# Nanobody recognition of a CENP-V/GFA domain-containing protein

The target was a CENP-V/GFA domain-containing protein from Pseudomonadota.

Target sequence: MTERTGGCACGAIKFRITAPFMGVGVCHCTDCQKATGGAPNYVALAPEASFEITQGEVKVYRSKGDSGKEVGRAFCPECGTPLWSKPAPFVAVKLGALDDNADLTPNLHLYTASAAPWHLMHEGIPAFPKMPPPLPQGE

Starting nanobody, numbered sequentially along the chain: EVQLVESGGGLVQPGGSLTLSCAASGFTFSEKLMAWYRQAPGKKRELVAFIDSDGNIVYMDSVKGRFTISRDNAKNSVYLQMNSLRAEDTAVYYCAAQDSETMRKSWGQGTLVTVSS

All structures and binding outcomes were computed rather than measured.

## Candidate 1

The nanobody's phenylalanine 50 was changed to arginine and methionine 103 to tryptophan. Phe50, in CDR2, had rested against target Pro47, Glu48, Ala49 and Pro89, and Met103, in CDR3, against target Phe51, Ile53 and Lys86.

Predicted binding was far weaker than for the starting design, and no reliable complex emerged. Either charge on a largely nonpolar patch or extra bulk at 103 could have been responsible.

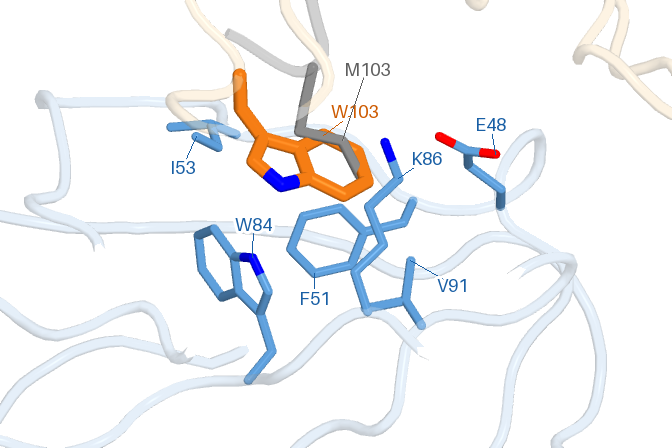
Methionine 103 (old side chain, gray) to tryptophan (new, orange), with target Glu48, Phe51, Ile53, Trp84, Lys86 and Val91 in blue. In every panel, a dashed line is a polar contact in that particular model; some don't hold up in repeat predictions, and the text doesn't count them.

## Candidate 2

The substitutions were glutamate 31 to aspartate, methionine 103 to leucine and lysine 105 to leucine. Glu31 had lacked a lasting partner, Met103 had lain against target Phe51, Ile53 and Lys86, and Lys105 had hydrogen-bonded to the target backbone at Ala49 and Phe51.

A large predicted loss left the starting sequence as the working design. The model could not place the variant reliably. Leucine's inability to make side-chain hydrogen bonds at 105 may have contributed.

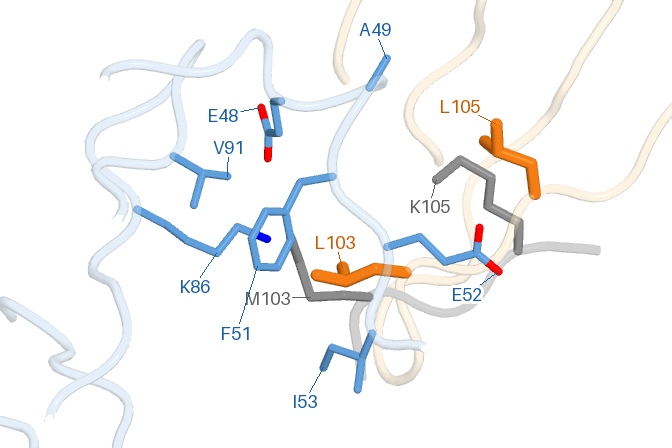
Methionine 103 and lysine 105 to leucine, near target Ala49, Phe51, Ile53 and Lys86.

## Candidate 3

In CDR3, threonine 102 went to isoleucine and lysine 105 to asparagine. Thr102 had grazed target Ile53, while Lys105 had bonded to the backbone of target Ala49 and Phe51.

Predicted binding was stronger, and this became the working design. Ile102 still only grazed the target. Asn105 lay against target Glu52 and hydrogen-bonded to it through its own backbone, while binder Gln98 and Arg104 gained bonds to the target backbone at Phe51 and Ile53, respectively. The pair may have seated CDR3 better along this strand.

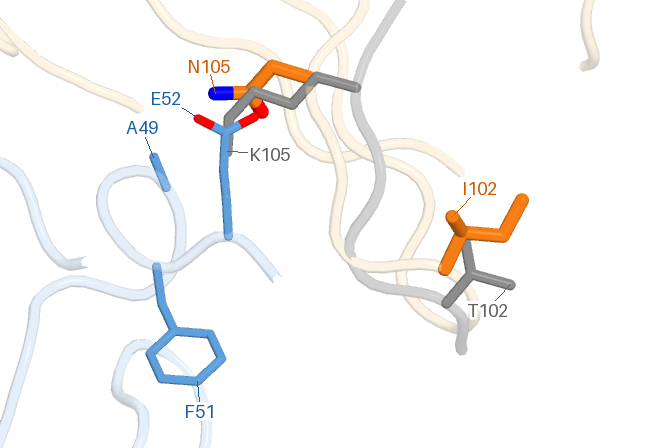
Lysine 105 to asparagine and threonine 102 to isoleucine, with target Ala49, Phe51 and Glu52.

## Candidate 4

Methionine 103 was changed to leucine and asparagine 105 to methionine. Met103 had contacted target Phe51, Ile53, Trp84 and Lys86, sharing a backbone hydrogen bond with Ile53. Asn105 had engaged target Glu52.

By the model, this candidate was much less likely to bind. Leu103 kept the same contacts, but Met105 lost the hydrogen bond and merely brushed target Ala49 and Glu52. This suggested a problem at 105, although neither substitution was tested alone.

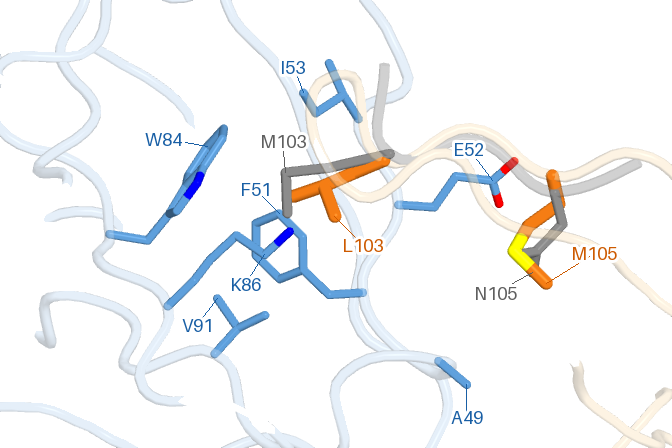
Methionine 103 to leucine and asparagine 105 to methionine, beside target Phe51, Glu52, Ile53 and Trp84.

## Candidate 5

Arginine 104 went to threonine and asparagine 105 to glutamine. The old residues had touched and hydrogen-bonded to target Ile53 and Glu52, respectively.

The predicted loss was large, with no dependable binding geometry. Both replacements were polar, so the fit along the strand may have depended on side-chain length and shape.

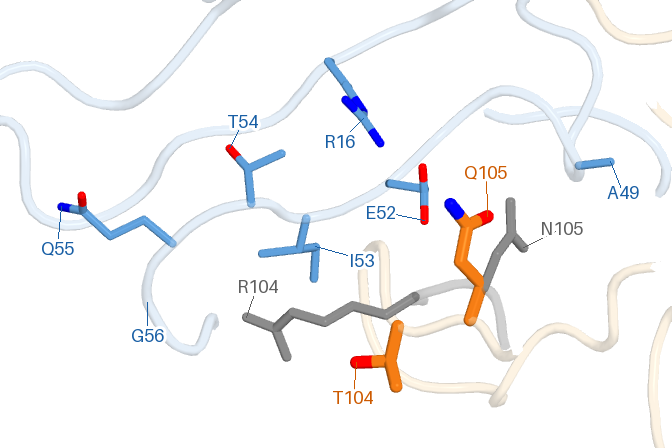
Arginine 104 to threonine and asparagine 105 to glutamine, overlaid on the earlier pose near target Arg16, Glu52 and Ile53.

## Candidate 6

This candidate changed leucine 33 to glycine, valine 58 to threonine and isoleucine 102 to asparagine. Leu33 had covered target Glu48 and Ala49, Val58 had met target Pro89, and Ile102 had skimmed target Ile53.

Predicted binding fell sharply, and the nanobody's placement became uncertain. All three substitutions reduced nonpolar surface, a plausible shared cause.

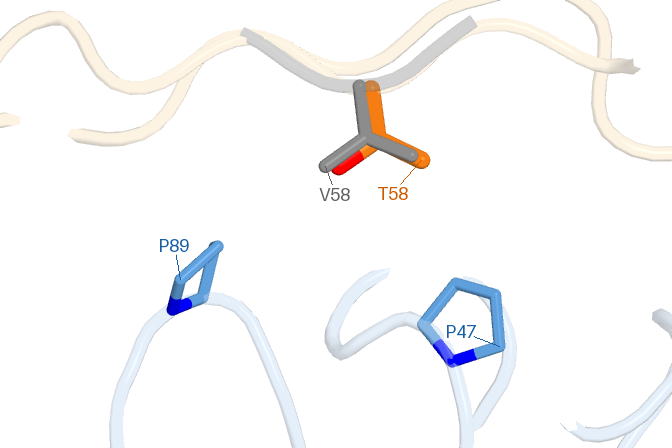
Valine 58 to threonine, overlaid on the earlier pose beside target Pro47 and Pro89.

## Candidate 7

Serine 53, a CDR2 residue without a consistent target contact, was changed to lysine.

A predicted gain made this the working design. Lys53 also found no steady partner, although binder Val58 now reached target Phe90. The effect may have been indirect, as the lysine's own contacts did not explain it.

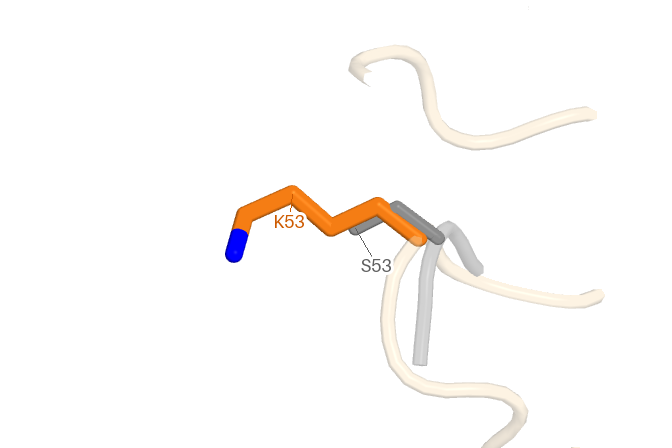
Serine 53 to lysine, with no target residue close enough to draw.

## Candidate 8

Neighbouring aspartate 54, which also lacked a steady target partner, went to glycine.

Predicted binding was essentially unchanged, and the working design kept aspartate. Gly54 made no lasting contact either, suggesting that this side chain mattered little.

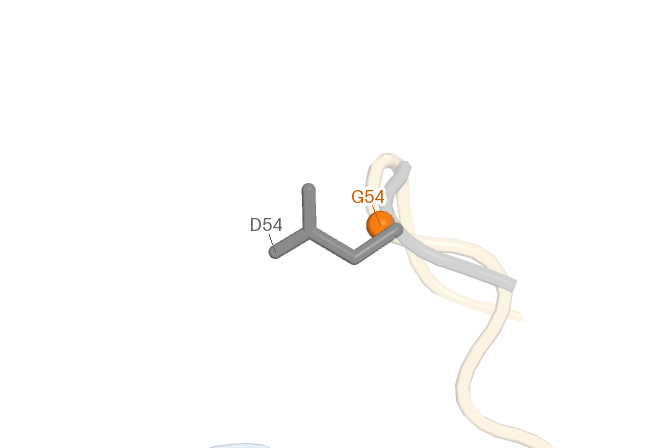
Aspartate 54 to glycine, with no target residue within drawing range.

## Candidate 9

The substitutions were leucine 33 to arginine, alanine 35 to phenylalanine and phenylalanine 50 to leucine. Leu33 and Phe50 had both contacted target Glu48 and Ala49, with Phe50 also reaching target Pro47 and Pro89. Ala35 had just brushed target Ala49.

The model found binding much less likely and settled on no convincing complex. Added charge and redistributed bulk may have spoiled the surface that received the target's short helix.

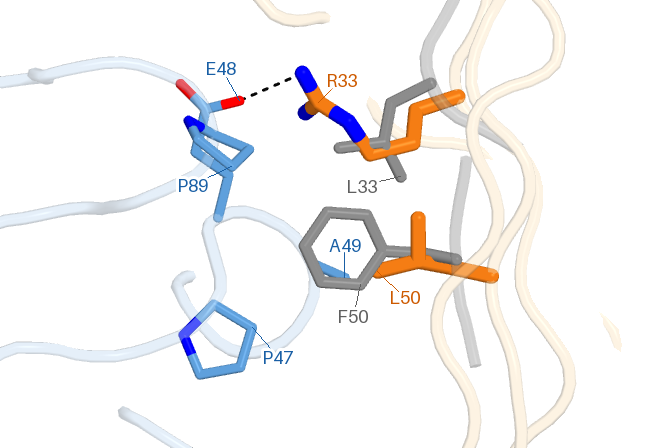
Leucine 33 to arginine and phenylalanine 50 to leucine, with target Pro47, Glu48, Ala49 and Pro89.

## Candidate 10

Lysine 32 went to tyrosine, glutamine 98 to tyrosine and glutamate 101 to isoleucine. Of these, only Gln98 had steadily engaged the target, bonding to its backbone at Ala49 and Phe51.

Predicted binding strengthened, and all three substitutions entered the working design. Tyr98 bonded to the backbone of target Glu48 and Phe51 and packed against both and Ala49, while Tyr32 and Ile101 made no stable contacts. Binder Ser100 gained a hydrogen bond to target Glu48, Asn105 traded packing for another bond to target Glu52, and binder Leu47 left target Ala49. The ring at 98 probably helped by adding contact surface while preserving hydrogen bonding.

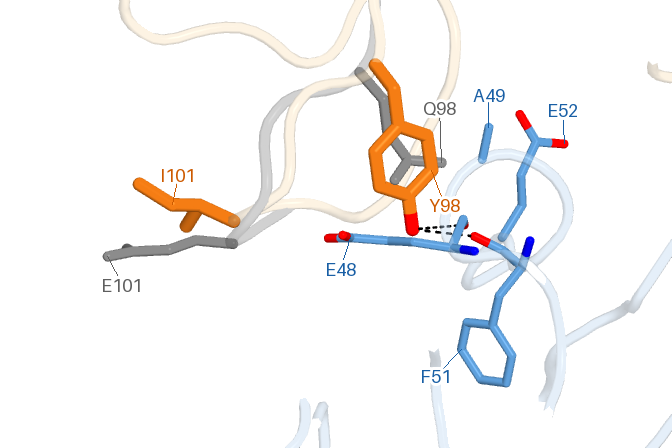
Glutamine 98 to tyrosine and glutamate 101 to isoleucine, with target Glu48, Ala49, Phe51 and Glu52.

## Candidate 11

Aspartate 54 was changed to threonine, serine 100 to arginine and arginine 104 to glycine. Asp54 had lacked a steady partner, Ser100 had bonded to target Glu48 and Lys86, and Arg104 had bonded to the backbone of target Ile53 while lying near target Arg16.

The result was a large predicted loss without a trustworthy pose. Crowding at 100 or a lost bond at 104 may have outweighed any relief from separating the two arginines.

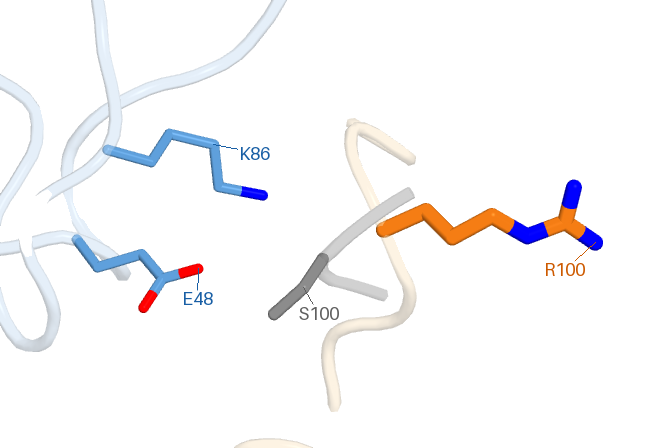
Serine 100 to arginine, overlaid on the earlier pose near target Glu48 and Lys86.

## Candidate 12

Tyrosine 98, which had lain against target Glu48, Ala49 and Phe51, was returned to glutamine.

Predicted binding was weaker, so tyrosine stayed. Gln98 bonded to the target backbone at Ala49 and Phe51 but lacked the ring's packing. Binder Leu47 and Asn105 recovered their earlier packing, while the side-chain bonds from Ser100 to target Glu48 and Asn105 to target Glu52 disappeared. This single reversal isolated the benefit of Tyr98, which apparently included positioning its neighbours.

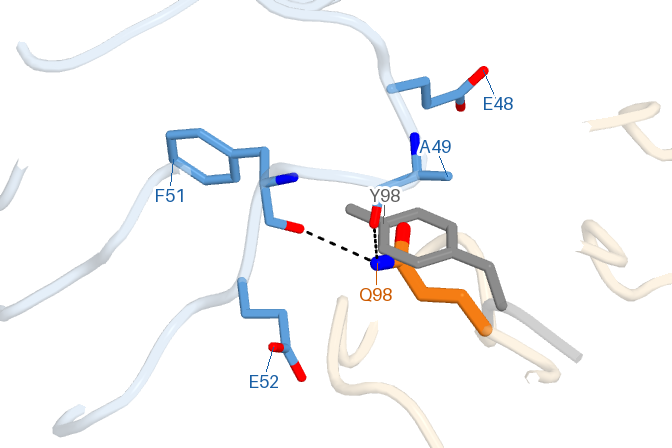
Tyrosine 98 to glutamine, beside target Glu48, Ala49, Phe51 and Glu52.

## Candidate 13

This candidate changed aspartate 54 to leucine, serine 100 to tyrosine and arginine 104 to serine. Ser100 had bonded to target Glu48 and Lys86 and Arg104 to target Ile53, whereas Asp54 had no regular partner.

Binding became far less likely by the model, which gave no reliable arrangement. As in candidate 11, enlarging residue 100 or shortening residue 104 may have disrupted the CDR3 hydrogen bonds.

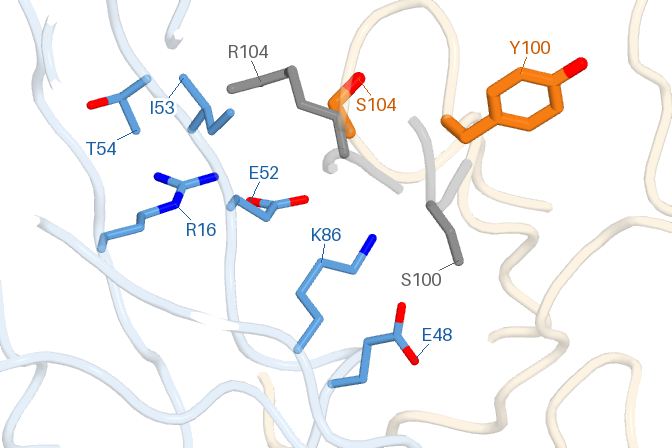
Serine 100 to tyrosine and arginine 104 to serine, overlaid on the earlier pose near target Arg16, Glu48, Ile53 and Lys86.

## Candidate 14

Leucine 33 went to arginine and aspartate 54 to asparagine. Only Leu33 had consistently touched the target, at Glu48 and Ala49.

Predicted binding was much weaker, and the complex was poorly defined. Since position 54 had tolerated glycine, Arg33 was the likelier cause. Compact nonpolar packing seemed to suit this site better than a positive charge, despite the target's nearby glutamate.

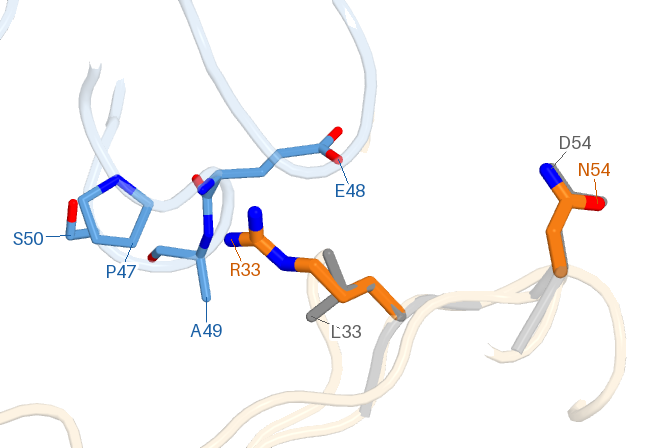
Leucine 33 to arginine and aspartate 54 to asparagine, overlaid on the earlier pose near target Pro47 through Ser50.

## Candidate 15

The substitutions were tyrosine 98 to glutamine, serine 100 to aspartate and methionine 103 to leucine. Tyr98 had covered target Glu48, Ala49 and Phe51, Ser100 had bonded to target Glu48 and Lys86, and Met103 had nestled among target Phe51, Ile53, Trp84, Lys86 and Val91.

A large predicted loss followed. Gln98 retained a bond to the backbone of target Phe51. Asp100 formed a salt bridge with target Lys86 but approached the like-charged Glu48, and Leu103 packed only against target Phe51 and Ile53. Repulsion or reduced packing may have deepened the loss seen with Gln98 alone.

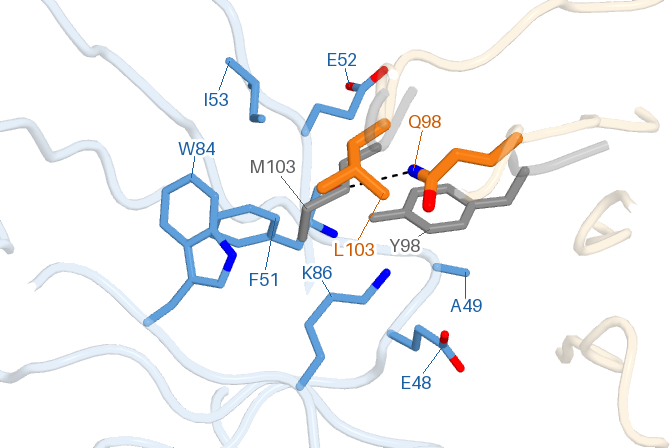
Methionine 103 to leucine and tyrosine 98 to glutamine, with target Glu48, Phe51, Ile53, Trp84 and Lys86.

## Candidate 16

Tyrosine 98 was returned to glutamine, isoleucine 102 to threonine and asparagine 105 to lysine. Tyr98 had bonded to target Glu48 and Phe51, Ile102 had grazed target Ile53, and Asn105 had bonded to target Ala49 and Glu52.

Predicted binding dropped steeply. Gln98 bonded to the target backbone at Glu48, and Lys105 at Ala49 and Phe51, while Thr102 stayed marginal. Binder Ser100 and Arg104 lost their bonds to target Glu48 and Ile53. The loss exceeded that of candidate 12, supporting the value of Ile102 and Asn105 as a pair.

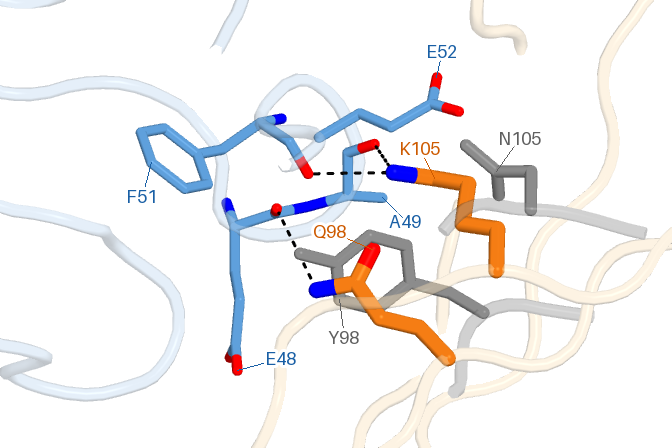
Tyrosine 98 to glutamine and asparagine 105 to lysine, with target Glu48, Ala49, Phe51 and Glu52.

## What the predictions favored

Candidate 10 was the best design, with far stronger predicted binding than the start. It carried Tyr32, Lys53, Tyr98, Ile101, Ile102 and Asn105.

Final sequence: EVQLVESGGGLVQPGGSLTLSCAASGFTFSEYLMAWYRQAPGKKRELVAFIDKDGNIVYMDSVKGRFTISRDNAKNSVYLQMNSLRAEDTAVYYCAAYDSIIMRNSWGQGTLVTVSS

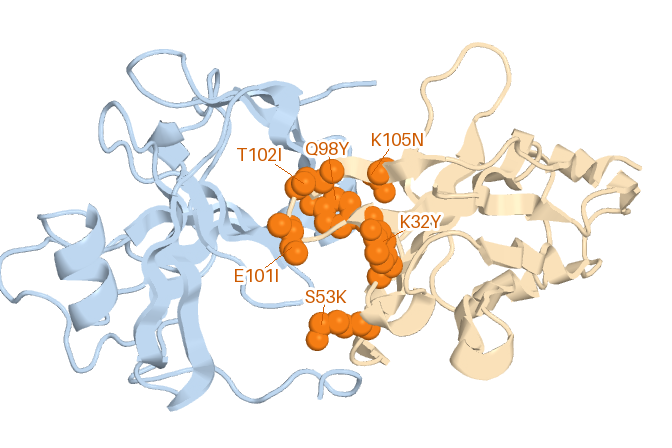
The final complex, with the target pale blue, the binder pale orange and side chains that differ from the start as orange spheres.

The predictions favored a nonpolar face, formed by binder Leu33, Leu47, Phe50, Val58 and Met60, against the target's Pro47 to Ala49 segment and its Pro89 and Phe90 loop. Framework Tyr37 added a bond to the backbone of target Ala49.

In CDR3, the clearest preference was for tyrosine at 98, an aromatic side chain that could also bond to the target backbone. Combined substitutions suggested a small, neutral hydrogen-bonding residue at 100, flexible methionine at 103 among target Phe51, Ile53, Trp84 and Val91, and Arg104 and Asn105 along the target's Glu52 and Ile53 strand. Binder Lys53 was favored without an evident contact.

The model disfavored candidates that put charge into the nonpolar face or trimmed it, placed bulk or negative charge at 100, or replaced Met103, Arg104 or Asn105, although none of these changes was tested alone.